# Mutating an antibody Fv against a DUF1659 protein

The target is a DUF1659 domain-containing protein from Bacillaceae.

Target sequence: MAYLANTRLSLTFITGYNEEGEPIFKVKSFNNIEPSTENEQLFSTAAALASLQKYDVEKIERSNTYELVN

Starting Fv, numbered sequentially along each chain: VH: EVQLQESGPSLVKPSQTLSLTCSVTGVPKRNSLRNWIRKFPGNKFEYMGYILFNGNTLYNPSLKSRISFTRDTSKNQFYLKLNSVTTEDTATYYCAINYGGIWGAGTTVTVSS VL: DVVMTQSPVSLPVSLGDQASISCRSSQSFLHDLLNQLFHWFLQKPGQSPKLLIYKASELESGVPDRFSGSGSGTDFTFKISRVEAEDLGVYFCFQMAFVPFTFGGGTKLEIK

Structure prediction before any mutation:
């Protein structure tokens, strides 16, 4: 059996480029999101958070962790 | 420097569609929310929703059957349409950028026969 | 909808007094991410709203440091350490953590 134990929200930003022209990423993650939160609500929260940042958002991700039990 | 100005009719009849334009001067960040907010008589604000640079929208659920936002990035404008207005839609309408750091001057719209 | 309840509704003060405004939300902002999505605005008569405090406690650029904000969870407080005449108007709390985003009912600051 498995139950949804944790949800993480991650925003990945592009902060610049290195000398070889490769993008430099920075990830801001928020743990302990209420697991029942719907994706639409989570996206709107992420968009609000991104509006506080100076860098462009590359992607927004939800990660769910399930705990296995007997 | 980013500045905003609302434009549109000051008087709309019941059952018609209210259309407003927010004209943006300057270059907001791509992450910026492009917001519509209205203030009713009696100092009550209602957040109506946002449109993102890529066109994605969030609407207040109380309005979602009647409201739509669009934008024109080449003109640096974003738009509100509110269908089937009633006298309860009489308010001052504001556009705002980001988390409310920059607001337009507001435009008062009266819905009356 | 998240209800933001401000108190008092009207706050008469003398110049130089400290002023304190409370905003209580019907949903908790305990998570770090959510606390960042709470802001305070002032609207003076005939003007557009002006952002004073964002992320519950951060002073917006150009705002005098006599203004401050604090709080988390369900209880948020806005303070003016010494009220000046230019501070008159209606103060609003605002949350953008829960859809739909909502404002408080306002607190009118007025000189008695």
């Amino acid at each position: 059996m498995a139950y949804l134990a944790n949800t993480r929200l991650s925003l990945t930003f592009i902060t610049g480029y290195n000398e070889e022209g490769e993008p430099i990423f920075k990830v801001k993650s928020f743990n302990n999101i209420e697991p029942s939160t719907e994706n639409e609500q989570l996206f709107s929260t992420a968009a609000a958070l991104a509006s506080l940042q100076k860098y462009d958002v590359e992607k927004i991700e939800r990660s769910n962790t399930y705990e296995l039990v007997n | 420097e980013v500045q905003l100005q609302e434009s549109g009719p000051s008087l709309v009849k019941p059952s018609q569609t209210l259309s407003l334009t927010c004209s943006v001067t300057g270059v907001p960040k791509r992450n910026s929310l492009r917001n519509w907010i209205r203030k009713f008589p009696g100092n009550k604000f209602e957040y109506m929703g946002y449109i993102l640079f890529n066109g994605n929208t969030l609407y207040n659920p109380s309005l979602k059957s009647r409201i739509s936002f669009t934008r024109d990035t080449s003109k640096n404008q974003f738009y509100l349409k509110l269908n089937s207005v009633t006298t309860e839609d009489t308010a001052t309408y504001y556009c705002a950028i980001n988390y409310g750091g920059i607001w337009g001057a507001g435009t008062t719209v009266t819905v009356s026969s | 909808d998240v209800v933001m309840t401000q108190s008092p509704v009207s706050l008469p003060v003398s110049l130089g007094d400290q002023a304190s405004i409370s905003c209580r939300s019907s949903q908790s902002f305990l998570h770090d991410l959510l606390n960042q999505l709470f802001h305070w605005f002032l609207q003076k008569p005939g003007q557009s709203p002006k952002l004073l405090i964002y992320k519950a406690s951060e002073l917006e650029s150009g705002v005098p440091d006599r203004f401050s904000g604090s709080g988390s969870g369900t209880d948020f407080t806005f303070k003016i350490s010494r009220v000046e005449a230019e501070d008159l108007g209606v103060y609003f709390c605002f949350q953008m953590a829960f859809v739909p985003f909502t404002f408080g009912g306002g607190t009118k600051l007025e000189i008695k």

All structures and binding changes here are computed predictions, not measurements.

Trial 1. Heavy-chain N31L with light-chain K55W is classed as strongly affinity-reducing in the prediction. In CDR-H1, Asn31 hydrogen-bonds to the target backbone at Ala50, Tyr55 and Val57, which a leucine side chain cannot do. In CDR-L2, Lys55 lies against target Leu52. The mutant cannot be placed reliably, so the starting design stays.

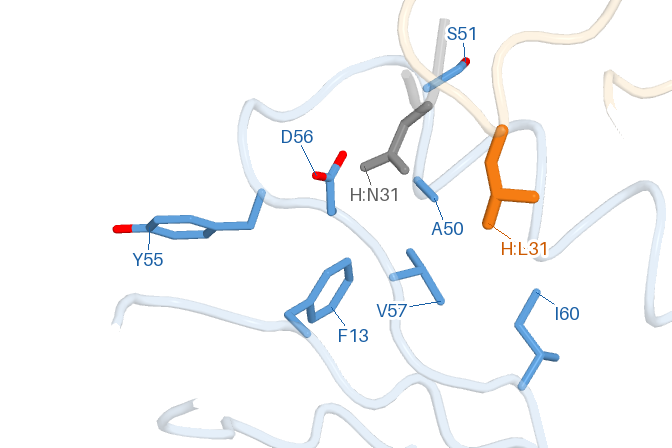
Heavy-chain N31L near target Ala50, Tyr55 and Val57, with the old side chain gray, the new one orange and target residues blue. Here and below, any dashes link polar atoms that lie close in one sampled model; the description keeps to bonds found in a majority of the models.

Trial 2. Under heavy-chain K29L and Y50I, predicted affinity falls sharply. Lys29 in CDR-H1 hydrogen-bonds to the backbone of target Ser51 and Gln53, while Tyr50 in CDR-H2 only grazes the target's helix. Both replacements remove polar groups, but with no dependable model of the complex, the cause is unclear.

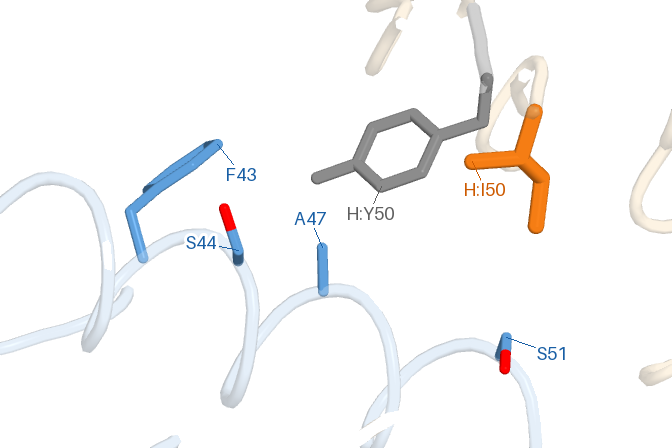
Heavy-chain Y50I beside target Phe43, Ser44 and Ala47.

Trial 3. Heavy-chain F53Y with light-chain F101W strengthens predicted binding. In CDR-L3, Phe101 hardly reaches target Ser44 and Ala48, whereas the larger tryptophan rests on both, plausibly filling spare room beside these small residues. Heavy-chain position 53 makes no lasting contact either way, though its contribution cannot be excluded. Both mutations carry forward.

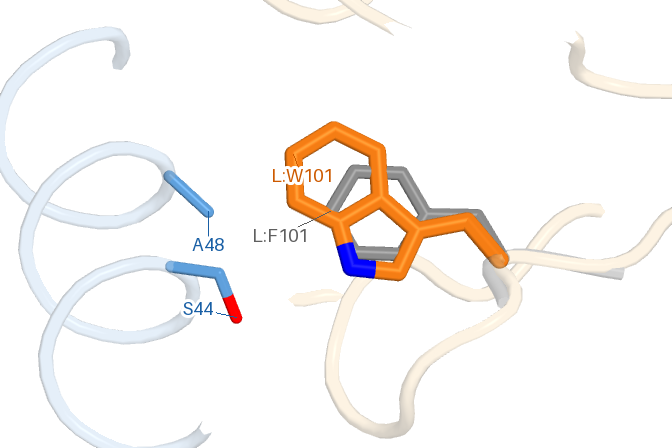
Light-chain F101W beside target Ser44 and Ala48.

Trial 4. Heavy-chain R30K and L33Y, applied in CDR-H1, yield a much looser predicted binder. Position 30 loses its backbone hydrogen bond to target Asp56. Tyr33 keeps leucine's contacts with target Ala47 and Ser51 and adds a hydrogen bond, but heavy-chain Leu58 and light-chain Trp101 both lose target Ser44. The ring may be too bulky here.

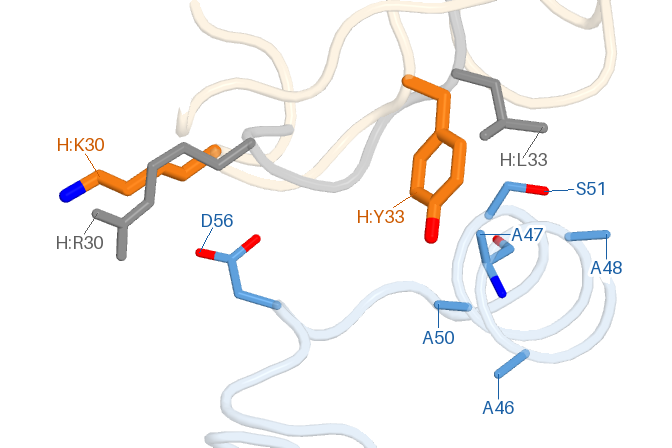
Heavy-chain L33Y and R30K with target Ala47, Ser51 and Asp56.

Trial 5. The heavy-chain Y50G and L58W variant is predicted to bind about as well as the best design so far. Glycine gives up tyrosine's contact with target Ala47, while Trp58, also in CDR-H2, covers target Phe43 as well as Ser44. The binder shifts, and gains and losses may cancel. Neither mutation is kept.

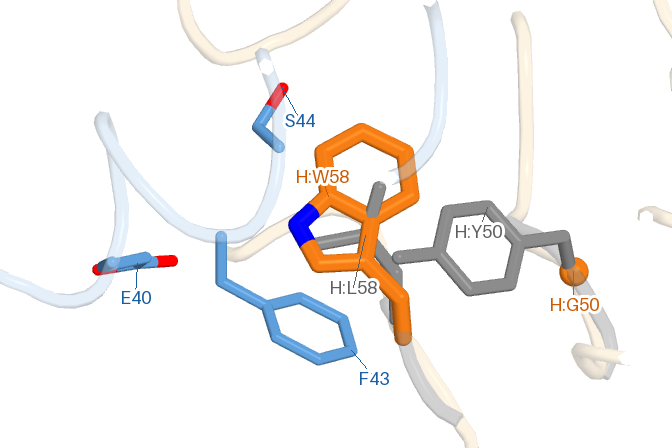
Heavy-chain L58W and Y50G near target Glu40, Phe43 and Ser44, with the old binder laid onto the new pose.

Trial 6. Heavy-chain L33G with light-chain F98N is classed as strongly affinity-reducing in the model. Glycine removes the side chain covering target Ala47 and Ser51, while Phe98 in CDR-L3 only brushes target Gln41. No reliable arrangement emerges. Lost leucine packing is a plausible cause, though untested alone.

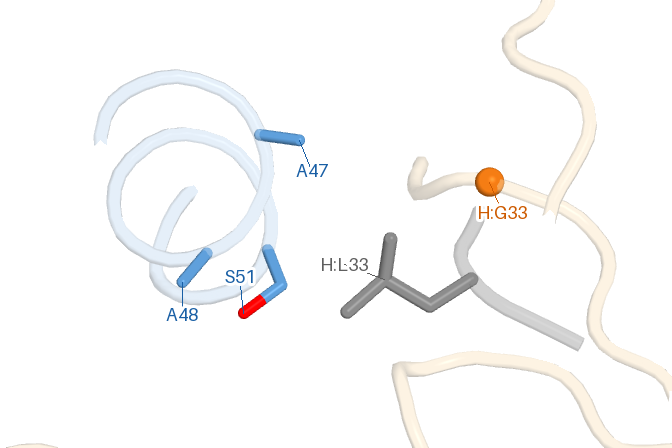
Heavy-chain L33G beside target Ala47, Ala48 and Ser51.

Trial 7. Under light-chain L37P and A97L, predicted affinity drops steeply. Leu37 in CDR-L1 sits on target Ala48 and Leu49, but proline reaches only Leu49 and may distort the loop, whose Leu33 and Gln36 both lose that residue. In CDR-L3, position 97 keeps its backbone hydrogen bond to target Thr45 but loses the one to Gln41.

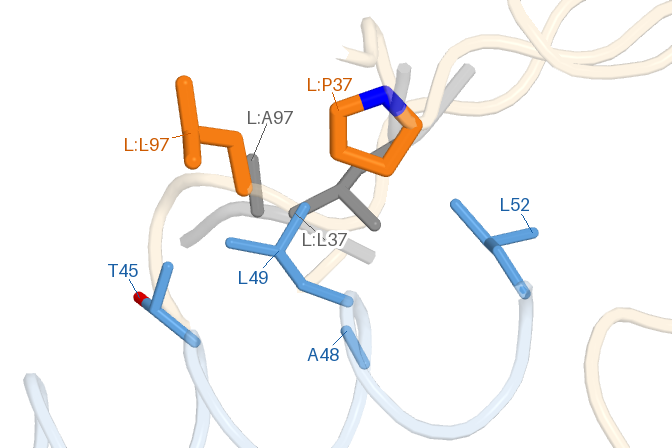
Light-chain L37P and A97L near target Thr45, Ala48 and Leu49.

Trial 8. Heavy-chain Y50Q with light-chain L37M greatly weakens predicted binding. Glutamine loses tyrosine's contact with target Ala47. Methionine preserves leucine's contacts, yet light-chain Gln36 loses target Leu49 and Trp101 loses Ser44. Since removing Tyr50 is tolerated alongside Trp58 in trial 5, its absence need not be the whole explanation.

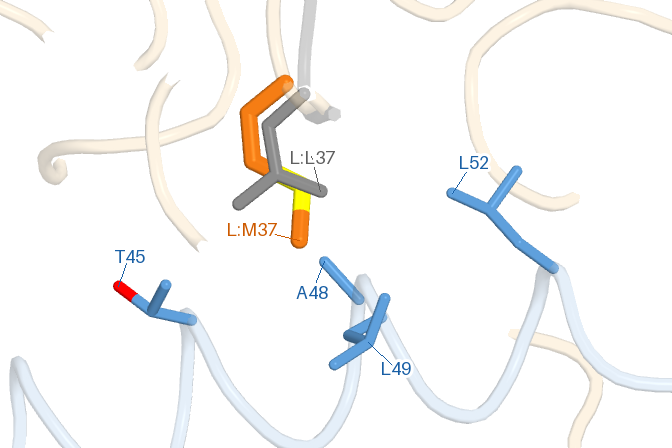
Light-chain L37M beside target Ala48 and Leu49.

Trial 9. Light-chain K55R and M96L yield a looser predicted binder. Arginine still lies against target Leu52, and leucine, in CDR-L3, against Ala48. Heavy-chain Asn98 loses target Ser51 while heavy-chain Asn31 regains a hydrogen bond, so the contacts offer no clear explanation.

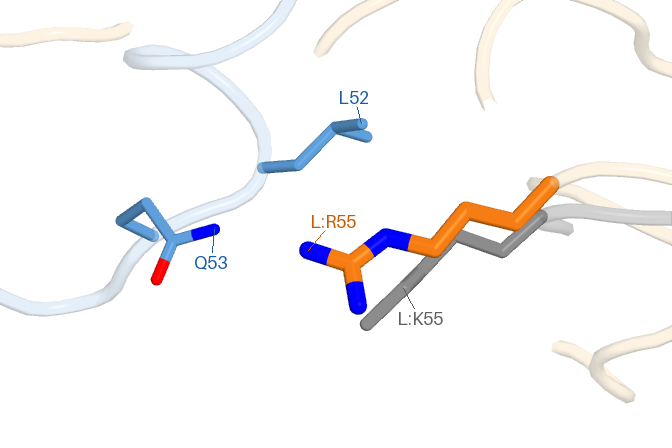
Light-chain K55R beside target Leu52 and Gln53.

Trial 10. The heavy-chain N31S and light-chain L33Y variant is predicted to bind more strongly than the best design so far. Ser31 trades asparagine's hydrogen bond to the target Ala50 backbone for bonds to Asp56, whose carboxylate suits a small hydroxyl donor. In CDR-L1, Tyr33 adds target Ile33 to leucine's contacts with Phe30, Thr45 and Leu49. Either change could help, and both carry forward.

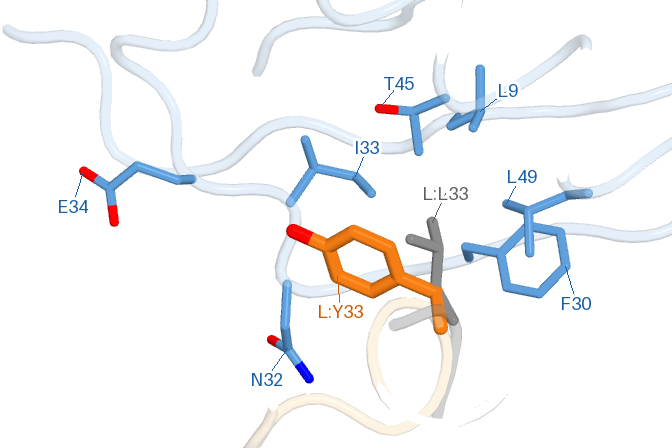
Light-chain L33Y among target Phe30, Ile33, Thr45 and Leu49.

Trial 11. Heavy-chain L52I with N98L is classed as strongly affinity-reducing in the prediction. In CDR-H2, isoleucine keeps leucine's contact with target Phe43. In CDR-H3, Leu98 loses asparagine's contact with target Ser51, whose hydroxyl may prefer a polar neighbor. Heavy-chain Lys29 and Ser31 also lose packing on target Asp56 and Val57, respectively.

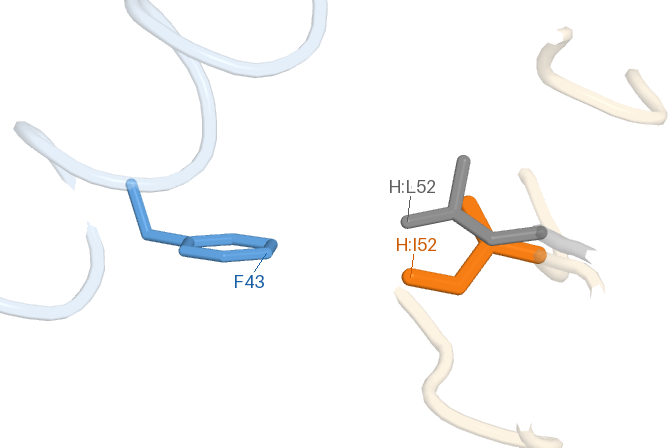
Heavy-chain L52I beside target Phe43.

Trial 12. Under heavy-chain Y99K and light-chain L37A, predicted affinity goes down. Tyr99 in CDR-H3 spans target Ser51 and Leu52, whereas lysine holds only Leu52. Alanine is too short to replace leucine on target Ala48 and Leu49, and light-chain Tyr33 and Gln36 also lose Leu49. Reduced cover of this nonpolar surface probably costs binding.

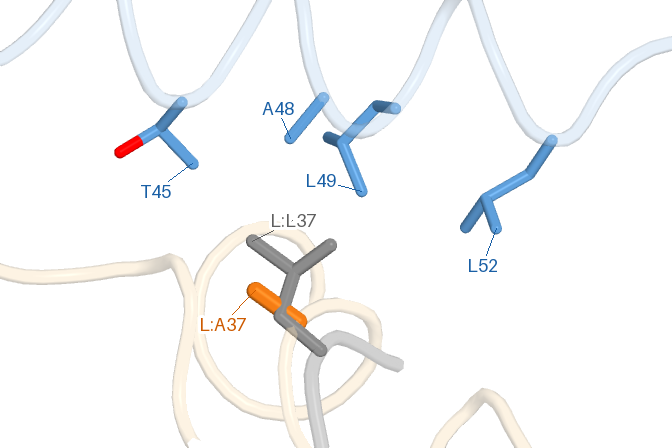
Light-chain L37A near target Thr45, Ala48 and Leu49.

Trial 13. Light-chain L37I with A97G weakens predicted binding. Isoleucine retains target Ala48 and Leu49, and Gly97 adds a backbone hydrogen bond to Thr45, but light-chain Tyr33 loses Leu49. These contacts explain little; isoleucine's different branching or glycine's flexibility may matter.

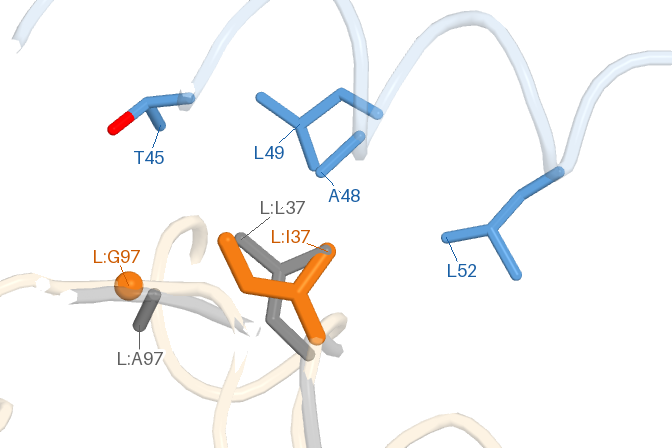
Light-chain L37I and A97G near target Thr45, Ala48 and Leu49.

Trial 14. Heavy-chain S31M and light-chain Y33L yield a looser predicted binder. Methionine loses serine's hydrogen bonds to target Asp56 and its contact with Val57, while the restored leucine gives up target Ile33. This fits the reading of trial 10, but again both positions change together.

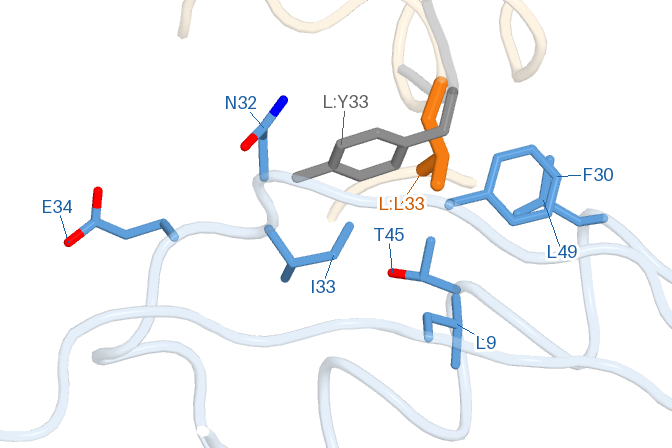
Light-chain Y33L among target Phe30, Ile33, Thr45 and Leu49.

Trial 15. The light-chain N35L and V99I variant is a stronger predicted binder than the best design so far. In CDR-L3, isoleucine keeps valine's packing and backbone hydrogen bond with target Gln41, and its extra carbon plausibly explains new contacts with Glu40 and Ser44. Position 35 in CDR-L1 stays clear of the target, although nearby Tyr33 trades target Leu49 for a hydrogen bond to the Glu34 backbone. Both mutations carry forward.

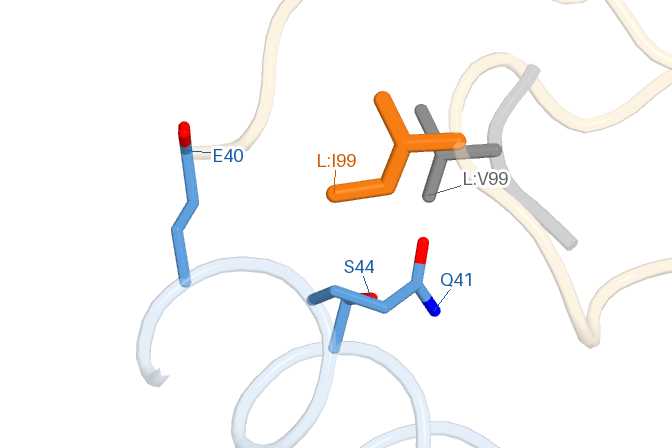
Light-chain V99I beside target Glu40, Gln41 and Ser44.

Trial 16. Heavy-chain K29I with light-chain H31S is classed as roughly affinity-neutral in the model. Isoleucine loses all of lysine's contacts, including hydrogen bonds to the backbone of target Ala50, Qln53 and Tyr55. In CDR-L1, both histidine and serine merely skim target Asn32. Lys29 thus seems less necessary than its contacts suggest. Neither mutation is kept.

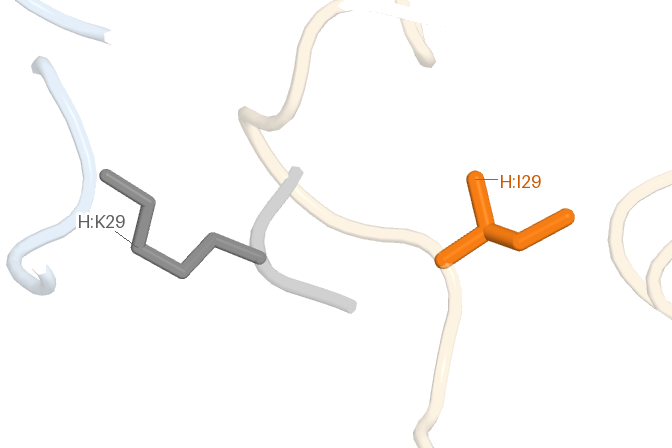
Heavy-chain K29I, with the old binder laid onto the new pose and no target residue close enough to draw.

Trial 17. Under light-chain Y33F and L37V, predicted affinity goes down. Phenylalanine reaches further nonpolar target residues, including Leu9, Leu42 and Leu49, but lacks the hydroxyl for tyrosine's bond to the Glu34 backbone. Valine keeps target Ala48 and Leu49 and adds Thr45. The lost bond or the shorter side chain may outweigh the added packing.

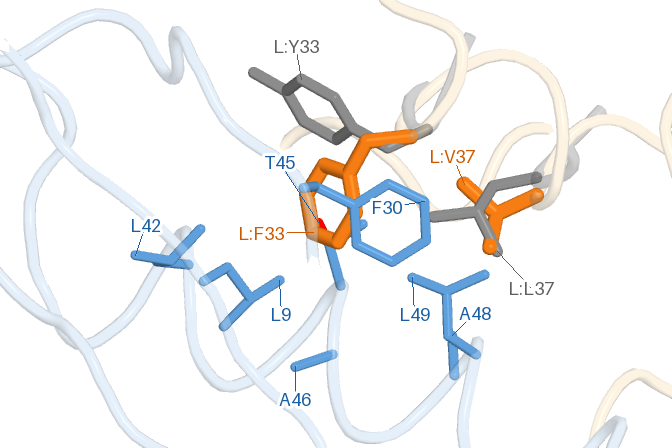
Light-chain Y33F and L37V near target Leu9, Phe30, Leu42 and Leu49.

The best design overall comes from trial 15 and is predicted to bind far better than the start, with a confidently modelled interface. It carries heavy-chain N31S and F53Y, and light-chain L33Y, N35L, V99I and F101W.

Final design: VH: EVQLQESGPSLVKPSQTLSLTCSVTGVPKRSSLRNWIRKFPGNKFEYMGYILYNGNTLYNPSLKSRISFTRDTSKNQFYLKLNSVTTEDTATYYCAINYGGIWGAGTTVTVSS VL: DVVMTQSPVSLPVSLGDQASISCRSSQSFLHDYLLQLFHWFLQKPGQSPKLLIYKASELESGVPDRFSGSGSGTDFTFKISRVEAEDLGVYFCFQMAFIPWTFGGGTKLEIK

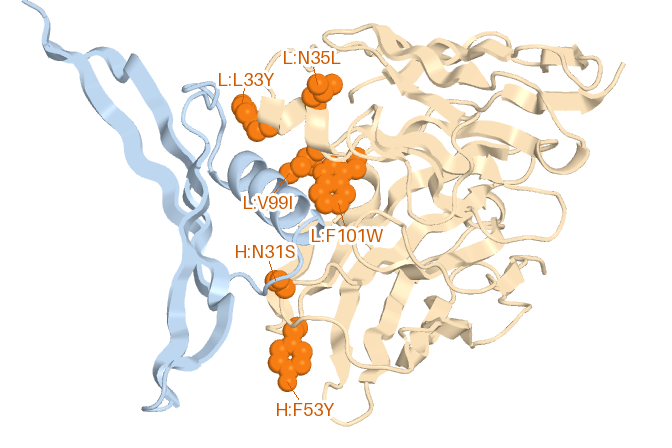
The final complex, with the target pale blue, the binder pale orange and side chains that differ from the start as orange spheres.

The predictions favor close, largely nonpolar cover of the target helix from Glu40 to Leu52. Light-chain Ile99 lies along its start, Trp101 covers Ser44 and Ala48, and Leu37 meets Ala48 and Leu49. Heavy-chain Leu33 fits against Ala47 and Ser51, with Asn98 and Tyr99 at the helix's far end. On either flank, they favor hydrogen bonding: a small polar residue such as serine at heavy-chain 31 for target Asp56, and tyrosine at light-chain 33, pairing a ring on target Phe30 and Ile33 with a hydroxyl for the Glu34 backbone.

They disfavor nonpolar residues at heavy-chain 31, glycine or tyrosine at heavy-chain 33, and every replacement tried for light-chain Leu37. Heavy-chain 29 and 50 can tolerate change in some combinations. Because all mutations come in pairs, these preferences remain inferences about individual positions.